User: The site on polynucleotide kinase is a stretch of helices and loops where nonpolar side chains and backbone groups lie among acidic and basic residues. How does a nanobody cover such a mixed surface without burying a charge or polar group that has no partner?

The target sequence: MKKHKTIFCDIDGTIFKYRKFETYKTTDPEVTDMARERLIDWRNRGHMIILTTARPEDYRAHTIKELASNGIPYDRLIMGIERGPRYLINDMDPGKPGIRAFAFNLNRDEGMSKVIIKEED

The starting nanobody: QVQLQESGGGSVQAGGSLTLSCAASGYTDNIVYSGWFRQAPGKENEGVAAIIISKDKITYADSVKGRFTISRDNAKDTVYLRMNSLKPEDTAIYYCASLAFSPDRPFSLNYWGQGTQVTVSS

Modelled complex:
Amino acid sequence: MKKHKTIFCDIDGTIFKYRKFETYKTTDPEVTDMARERLIDWRNRGHMIILTTARPEDYRAHTIKELASNGIPYDRLIMGIERGPRYLINDMDPGKPGIRAFAFNLNRDEGMSKVIIKEED
Amino acid sequence: QVQLQESGGGSVQAGGSLTLSCAASGYTDNIVYSGWFRQAPGKENEGVAAIIISKDKITYADSVKGRFTISRDNAKDTVYLRMNSLKPEDTAIYYCASLAFSPDRPFSLNYWGQGTQVTVSS
């Protein structure tokens, strides 16, 4: 049986090319290389997409409209997180060895063409 | 609910042409993205061409630019991929994909076809 995964994915600089915050409501984002295609493929494989962003919570309606109009799929949207580094902390399965926390650090705006999620049972 | 059905696949010699069709049925009003993906044996799924309907924008993978054309017939809820100047490396199963956003939900519904085989021989 294929194990479905949870993917946490940043928005600005990762899915959308970086823009200064004060320009969000007056500009249209550009989607980075392969970002849309990766997210579509991952959700089609049954993975959950959780978008995370430092955008403040009162930008939620605008952010949802922006994501929808640009065809960005997701299951959850977590807003208002801190701008600094993000840590993912997880246990390991005591009955089976294996890594359960992964991280990818991308250059700003480079897109997601090199991000590969392995299909392990 | 949206169902996608691909057709038009087959075998062709290098340099030839094929047109794939993706017919959508069901509640298609909320579709914001329609596109084609392909998967060759042993390779990752590759986005080939897409229409971002809400932006009136078309995108192509670099490997197919100038050779492939995506179009949409709104009256028939059908998306086409016209493939010219086919190469052996275009051999793959081609899948139609769509995204829909419901007015009452902030997340997308994903739809994926069964796939149609395209084989390009030298």

Advisor: Mutations let us examine that position by position, with residues numbered sequentially along each chain, not by an antibody scheme. Every structure and outcome here comes from comparing computed predictions, not from measurement.

User: After L99K in CDR3, does the binder attach better?

Advisor: No, it is predicted to attach far less well. L99 lies against the target's I40, G71 and P73, while the lysine design has no reliable placement. Burying a charge on that nonpolar patch is probably costly. The start remains the running best.

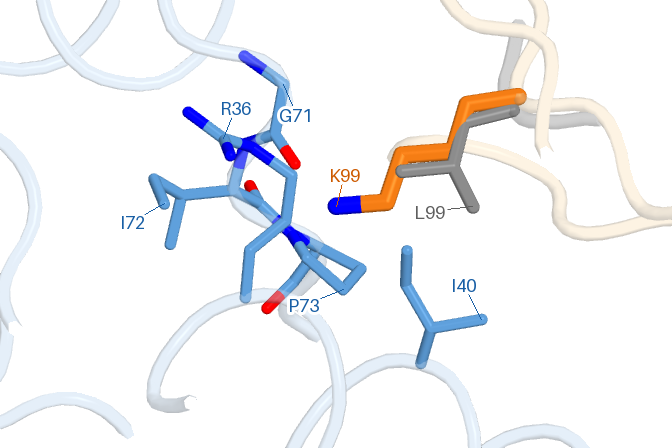
L99K is overlaid on the earlier pose, with the old side chain gray, the new one orange, and target residues including I40, G71 and P73 blue. In every panel, a dashed line is a polar contact in that particular model; the description keeps to bonds found in a majority of the models.

User: Is binding preserved with L99Y and N110P, both in CDR3?

Advisor: No, predicted binding is greatly reduced, and both are dropped. The model cannot place this design with confidence. Tyrosine may crowd leucine's spot, and proline cannot supply N110's hydrogen bond to target R43, but their effects cannot be separated.

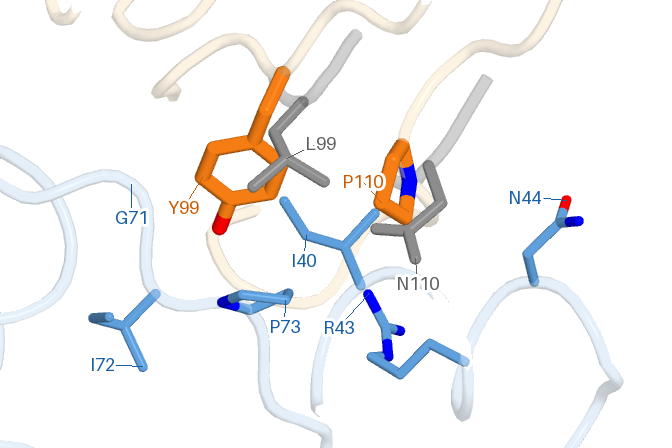
L99Y and N110P are shown with target I40, R43 and P73.

User: Do I52A in CDR2 and S108D in CDR3 make a weaker binder?

Advisor: Yes, a far weaker one in the prediction, so neither stays. I52 touches target R36 and N70, and S108 hydrogen-bonds to target R43 and rests on P73. Aspartate might seem a good match for arginine, but the new complex is too uncertain to show such a pairing or which mutation does the harm.

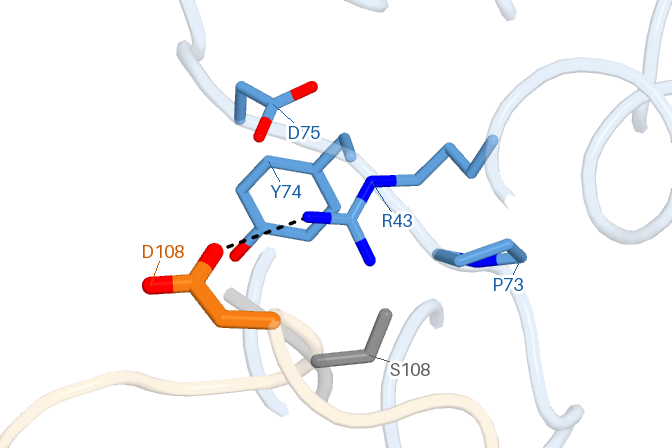
S108D is shown with target R43, P73 and D75.

User: What is the outcome of S54D in CDR2?

Advisor: No meaningful shift is predicted, and the running best stands. Serine hydrogen-bonds to the backbone of target S69, whereas aspartate only grazes that residue. That bond alone seems dispensable.

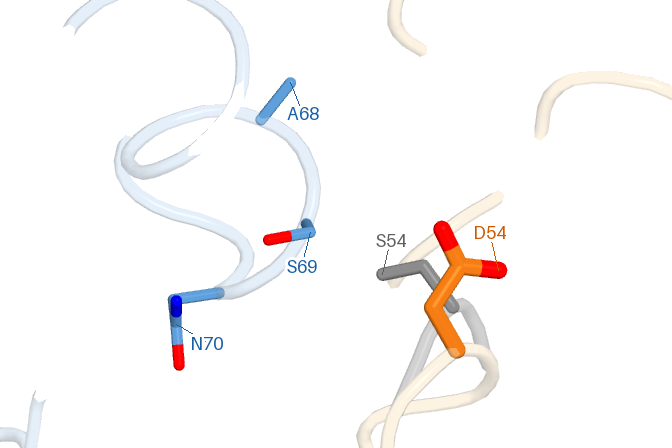
S54D is shown with target A68, S69 and N70.

User: Is the S54T design a weaker or stronger partner?

Advisor: Much stronger, it appears from the model, and it becomes the running best. Threonine keeps the bond to target S69's backbone. Elsewhere, binder Y33 gains packing and a hydrogen bond with target E37, and binder F101 reaches target G71. Binder F107 leaves target Y74 and D75, and N110 packs less on target R43. The branched side chain may steady the loop and shift the fit, since its own contacts do not explain the gain.

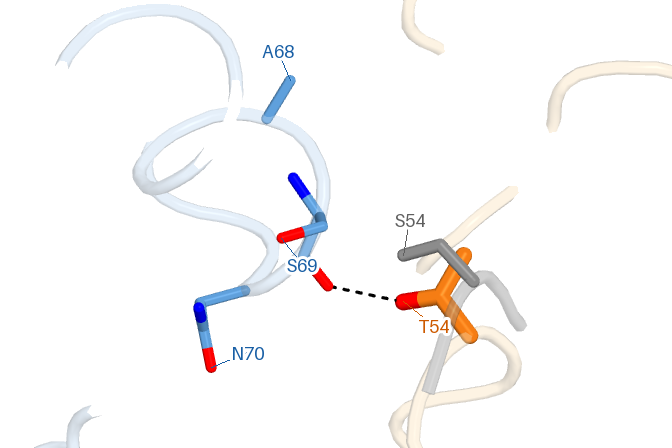
S54T is shown with target A68, S69 and N70.

User: With T54 carried forward, does L99F attach better?

Advisor: No, modelled attachment is far poorer, so leucine stays. Its fit against target I40, G71 and P73 gives way to an uncertain complex. With lysine, tyrosine and phenylalanine all in losing designs, shape probably matters here as well as nonpolar character.

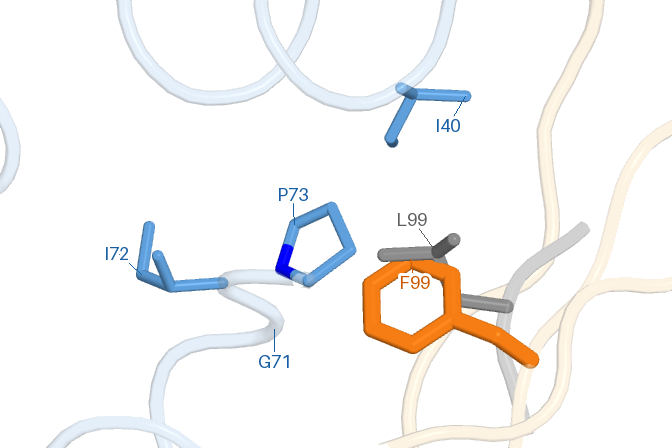
L99F is shown with target I40, G71 and P73.

User: Is binding preserved with I52K?

Advisor: No, it is predicted to fall sharply, and I52 stays. Isoleucine rests against target R36, where lysine would bring two positive charges together. Repulsion is plausible, though there is no dependable structure to confirm it.

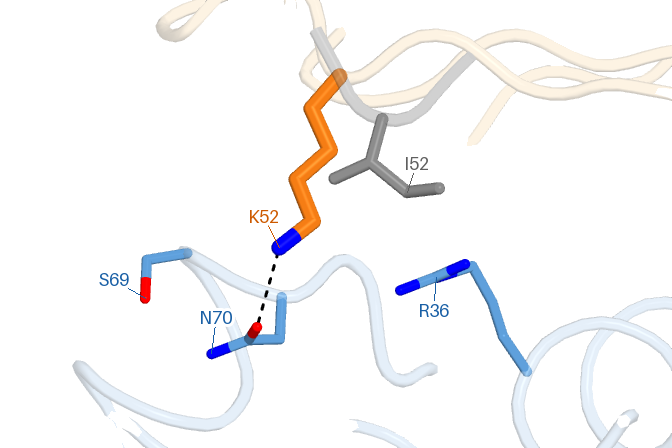
I52K is shown with target R36, S69 and N70.

User: Do P106S and N110L in CDR3 weaken the binder?

Advisor: Yes, it is predicted to be weaker, and neither is kept. Position 106 loses its backbone hydrogen bond to target Y74. Leucine at 110 touches target I40, R43 and N44 but gives up the hydrogen bond to R43. Binder Y33 also loses target E37, and binder K55 loses target N70. The added packing may not repay the lost polar bonds.

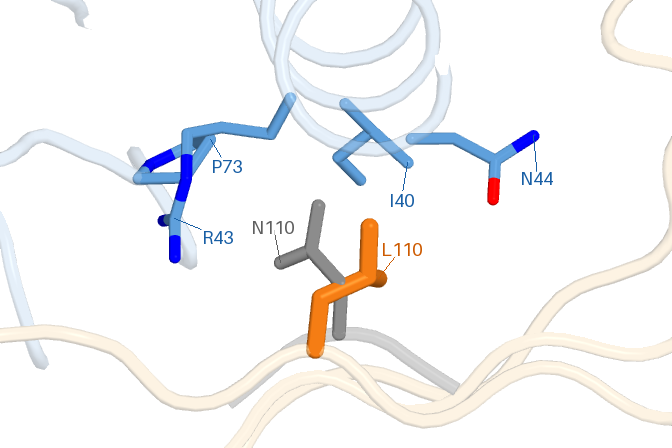
N110L is shown with target I40, R43 and N44.

User: What comes of D56N in CDR2?

Advisor: No real change in computed binding, so D56 remains. Neither side chain makes a lasting contact with the target, which is probably why removing the charge matters little.

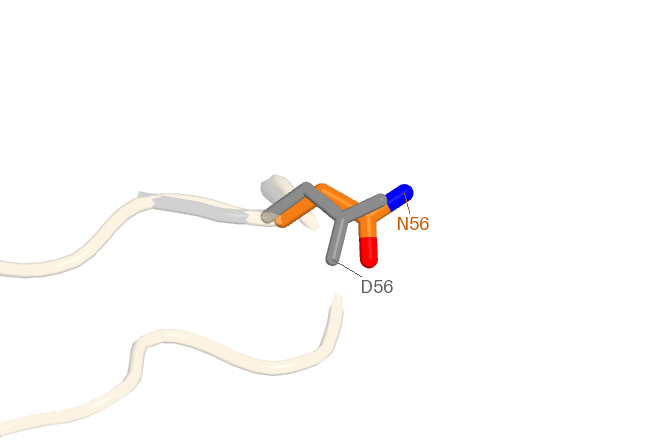
D56N is shown with no target residue close enough to draw.

User: Do Y33V in CDR1 and F101Y in CDR3 give a weaker or stronger partner?

Advisor: Far weaker, by the prediction, and both are discarded. Y33 covers target R36, E37 and I40, while F101 meets target A68 and G71. Valine removes a ring and a hydrogen-bonding group, and tyrosine adds a hydroxyl near nonpolar surface. Either could be why the model finds no convincing arrangement.

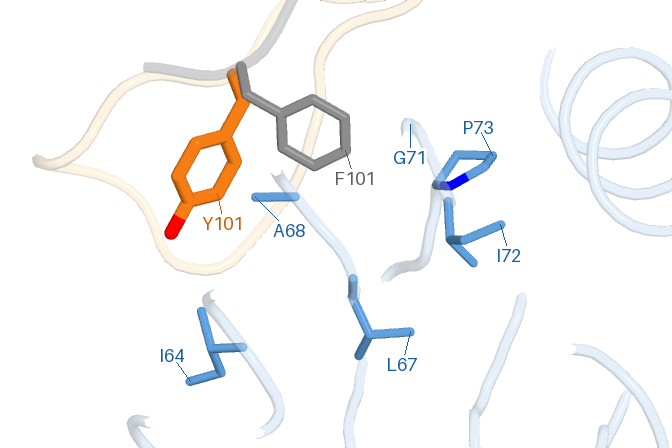
F101Y is shown with target A68, G71 and I72.

User: After N110Q, does the binder attach better?

Advisor: Yes, it is predicted to attach better, and this is the new running best. Glutamine keeps the hydrogen bond to target R43, adds one to the backbone of target I40, and packs against both. One extra methylene seems to add reach while retaining the amide that leucine and proline lack.

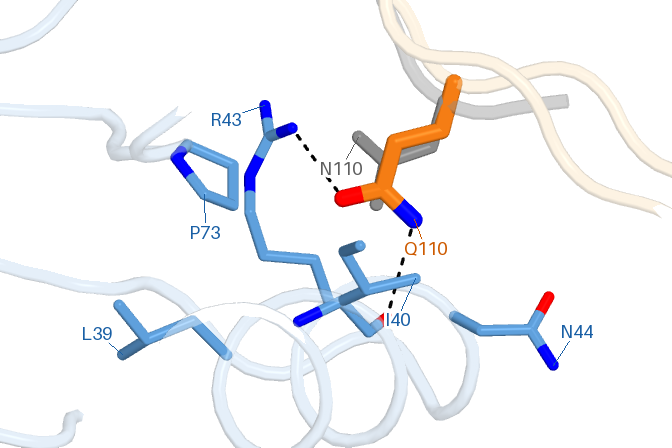
N110Q is shown with target I40, R43 and N44.

User: Is binding preserved when I52D and F101I are added?

Advisor: No, expected binding drops steeply, and neither is carried forward. The original residues touch target R36 and the A68 and G71 patch, respectively, and their replacements cannot be located reliably. Aspartate could in principle pair with R36, but lost packing at either position may outweigh that.

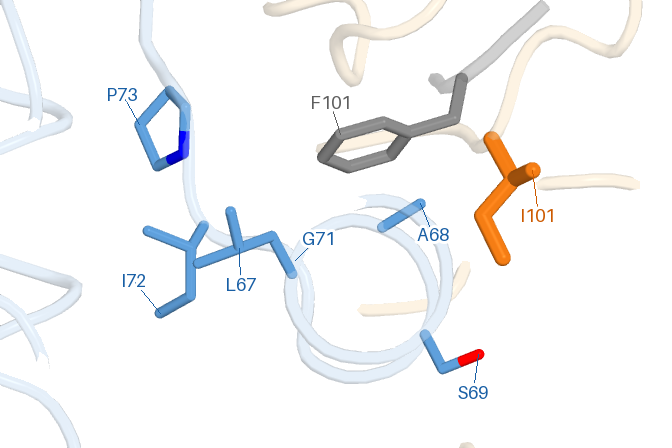
F101I is shown with target A68, G71 and I72.

User: Do P106Q and S108L make a weaker binder?

Advisor: Not weaker; the model rates it stronger, and both join the running best. Q106 only brushes target I64 and Y74, losing the backbone bond to Y74. L108 trades serine's contacts with target R43 and P73, hydrogen bonds included, for packing on A68, G71 and I72. Covering that nonpolar surface may drive the gain, but neither mutation is tested alone.

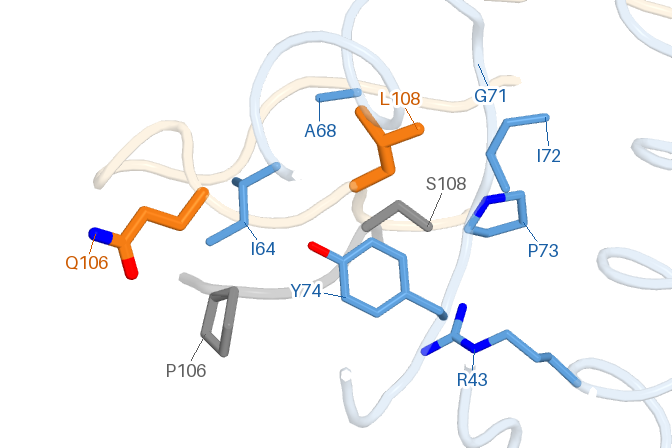
S108L and P106Q are shown with target I64, A68, I72 and Y74.

User: What is the outcome of F101W?

Advisor: Predicted binding hardly moves, and F101 stays. Both rings lie against target A68, so the larger one apparently finds nothing more to cover.

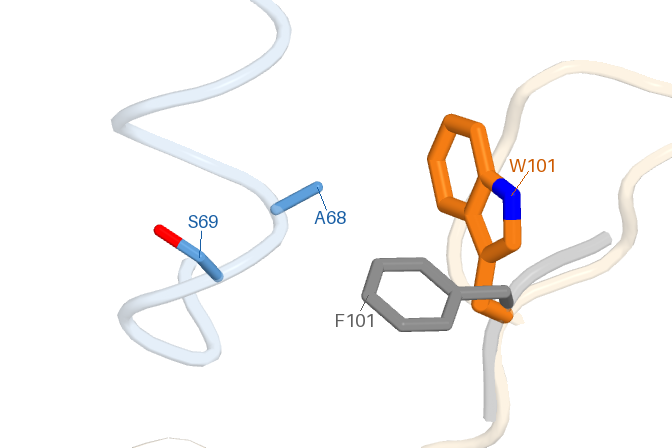
F101W is shown with target A68 and S69.

User: Is the design with K55N in CDR2 weaker or stronger?

Advisor: Much weaker, the prediction suggests, so lysine stays. K55 forms a salt bridge with target D28 and lies along S69 and N70, while asparagine scarcely reaches N70. Binder V32 picks up target S69, but Y33 packs less on target E37. Losing lysine's charge and length is the likely cost.

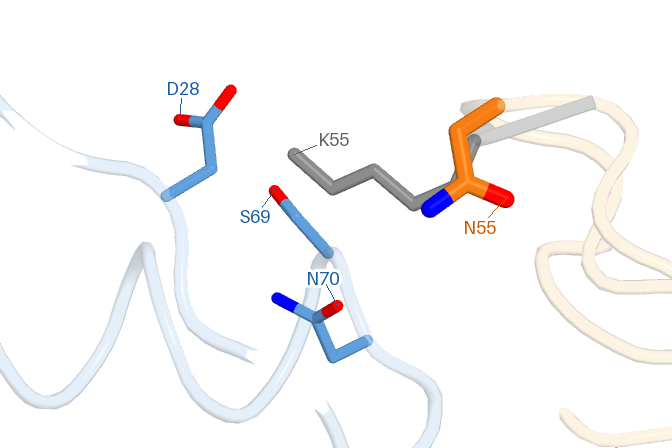
K55N is shown with target D28, S69 and N70.

User: Does L108F make the binder attach better?

Advisor: No, modelled attachment is about as before, and L108 is retained. The ring keeps target A68 and I72, exchanges G71 for P73 and Y74, and its backbone hydrogen-bonds to R43. Binder T54 and Q106 also settle against target S69 and I64, respectively. Extra contacts need not mean better predicted binding.

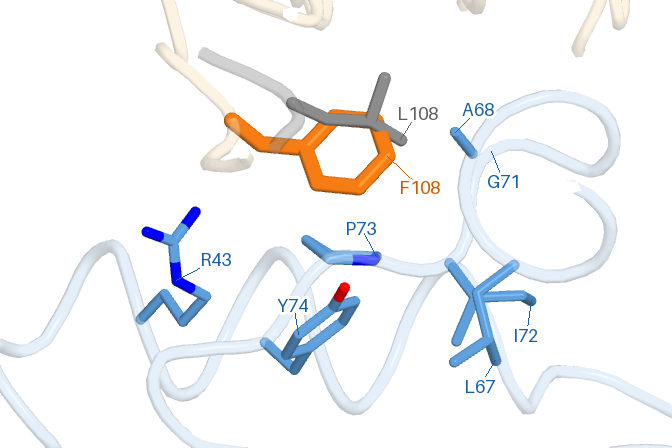
L108F is shown with target R43, A68, P73 and Y74.

User: Is binding preserved with A50I in CDR2?

Advisor: No, computed binding is greatly reduced, and alanine stays. A50 only skims target E37, and the isoleucine design has no trustworthy placement. The added bulk may crowd the interface or the binder's own neighbouring residues.

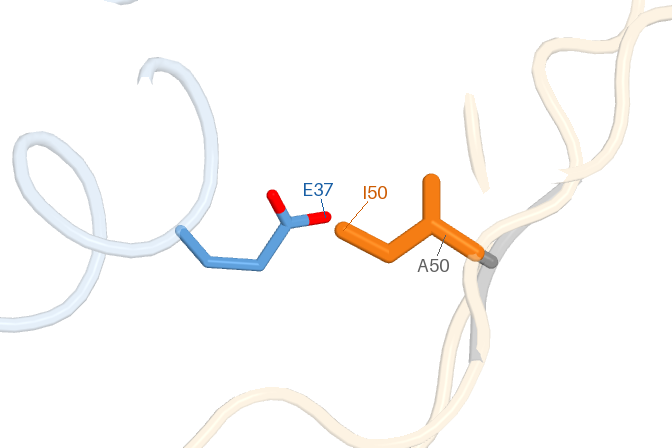
A50I is overlaid on the earlier pose beside target E37.

User: Do Y33F and L108F together weaken the binder?

Advisor: Yes, it is predicted to be weaker, and the running best stands. F108 makes the same contacts as it does alone. F33 still touches target R36 and I40 but loses E37, including the hydrogen bond, and binder L99 loses target I40. New packing by binder I52 and T54 does not compensate. Because L108F alone is about neutral, the missing tyrosine hydroxyl is the likely cause.

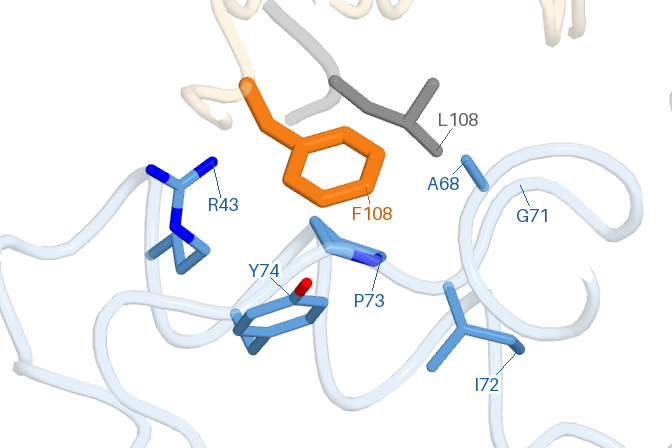
L108F is shown with target R43, A68, I72 and Y74.

User: Which design is best overall?

Advisor: The one carrying S54T, P106Q, S108L and N110Q. It is predicted to bind far better than the start, with a confidently modelled interface.

Its sequence: QVQLQESGGGSVQAGGSLTLSCAASGYTDNIVYSGWFRQAPGKENEGVAAIIITKDKITYADSVKGRFTISRDNAKDTVYLRMNSLKPEDTAIYYCASLAFSPDRQFLLQYWGQGTQVTVSS

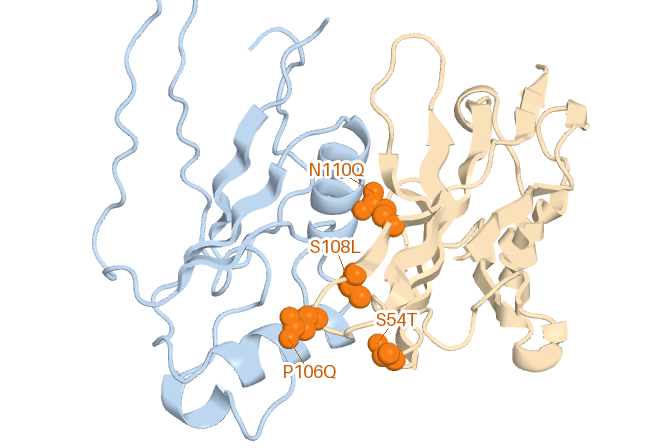
The final complex shows the target in pale blue and the binder in pale orange, with the side chains changed by S54T, P106Q, S108L and N110Q as orange spheres.

User: What does this target want from a binder?

Advisor: The predictions favor well-fitted nonpolar side chains over the target's I40, A68 and G71 to P73. In the binder, that means leucine at 99, phenylalanine or tryptophan at 101, and leucine or phenylalanine at 108, seen only alongside Q106. Binder I52 rests on target R36. Framework F37 and W112 also touch target I40, and framework E44 pairs with target R45, though no mutation tests them.

Around that patch, they favor polar groups that reach a partner: binder Y33 to target E37, K55 to target D28, and Q110 to target R43 and the I40 backbone. Threonine is preferred at 54, beside target S69, while 56 accepts aspartate or asparagine.

They disfavor lysine or an aromatic ring at 99, isoleucine's bulk at 50, lysine at 52, a short neutral side chain at 55, and probably the loss of Y33's hydroxyl. Designs placing aspartate at 52 or 108 also fare poorly, though only as paired mutations, so a nearby target arginine is not reason enough to add an acid.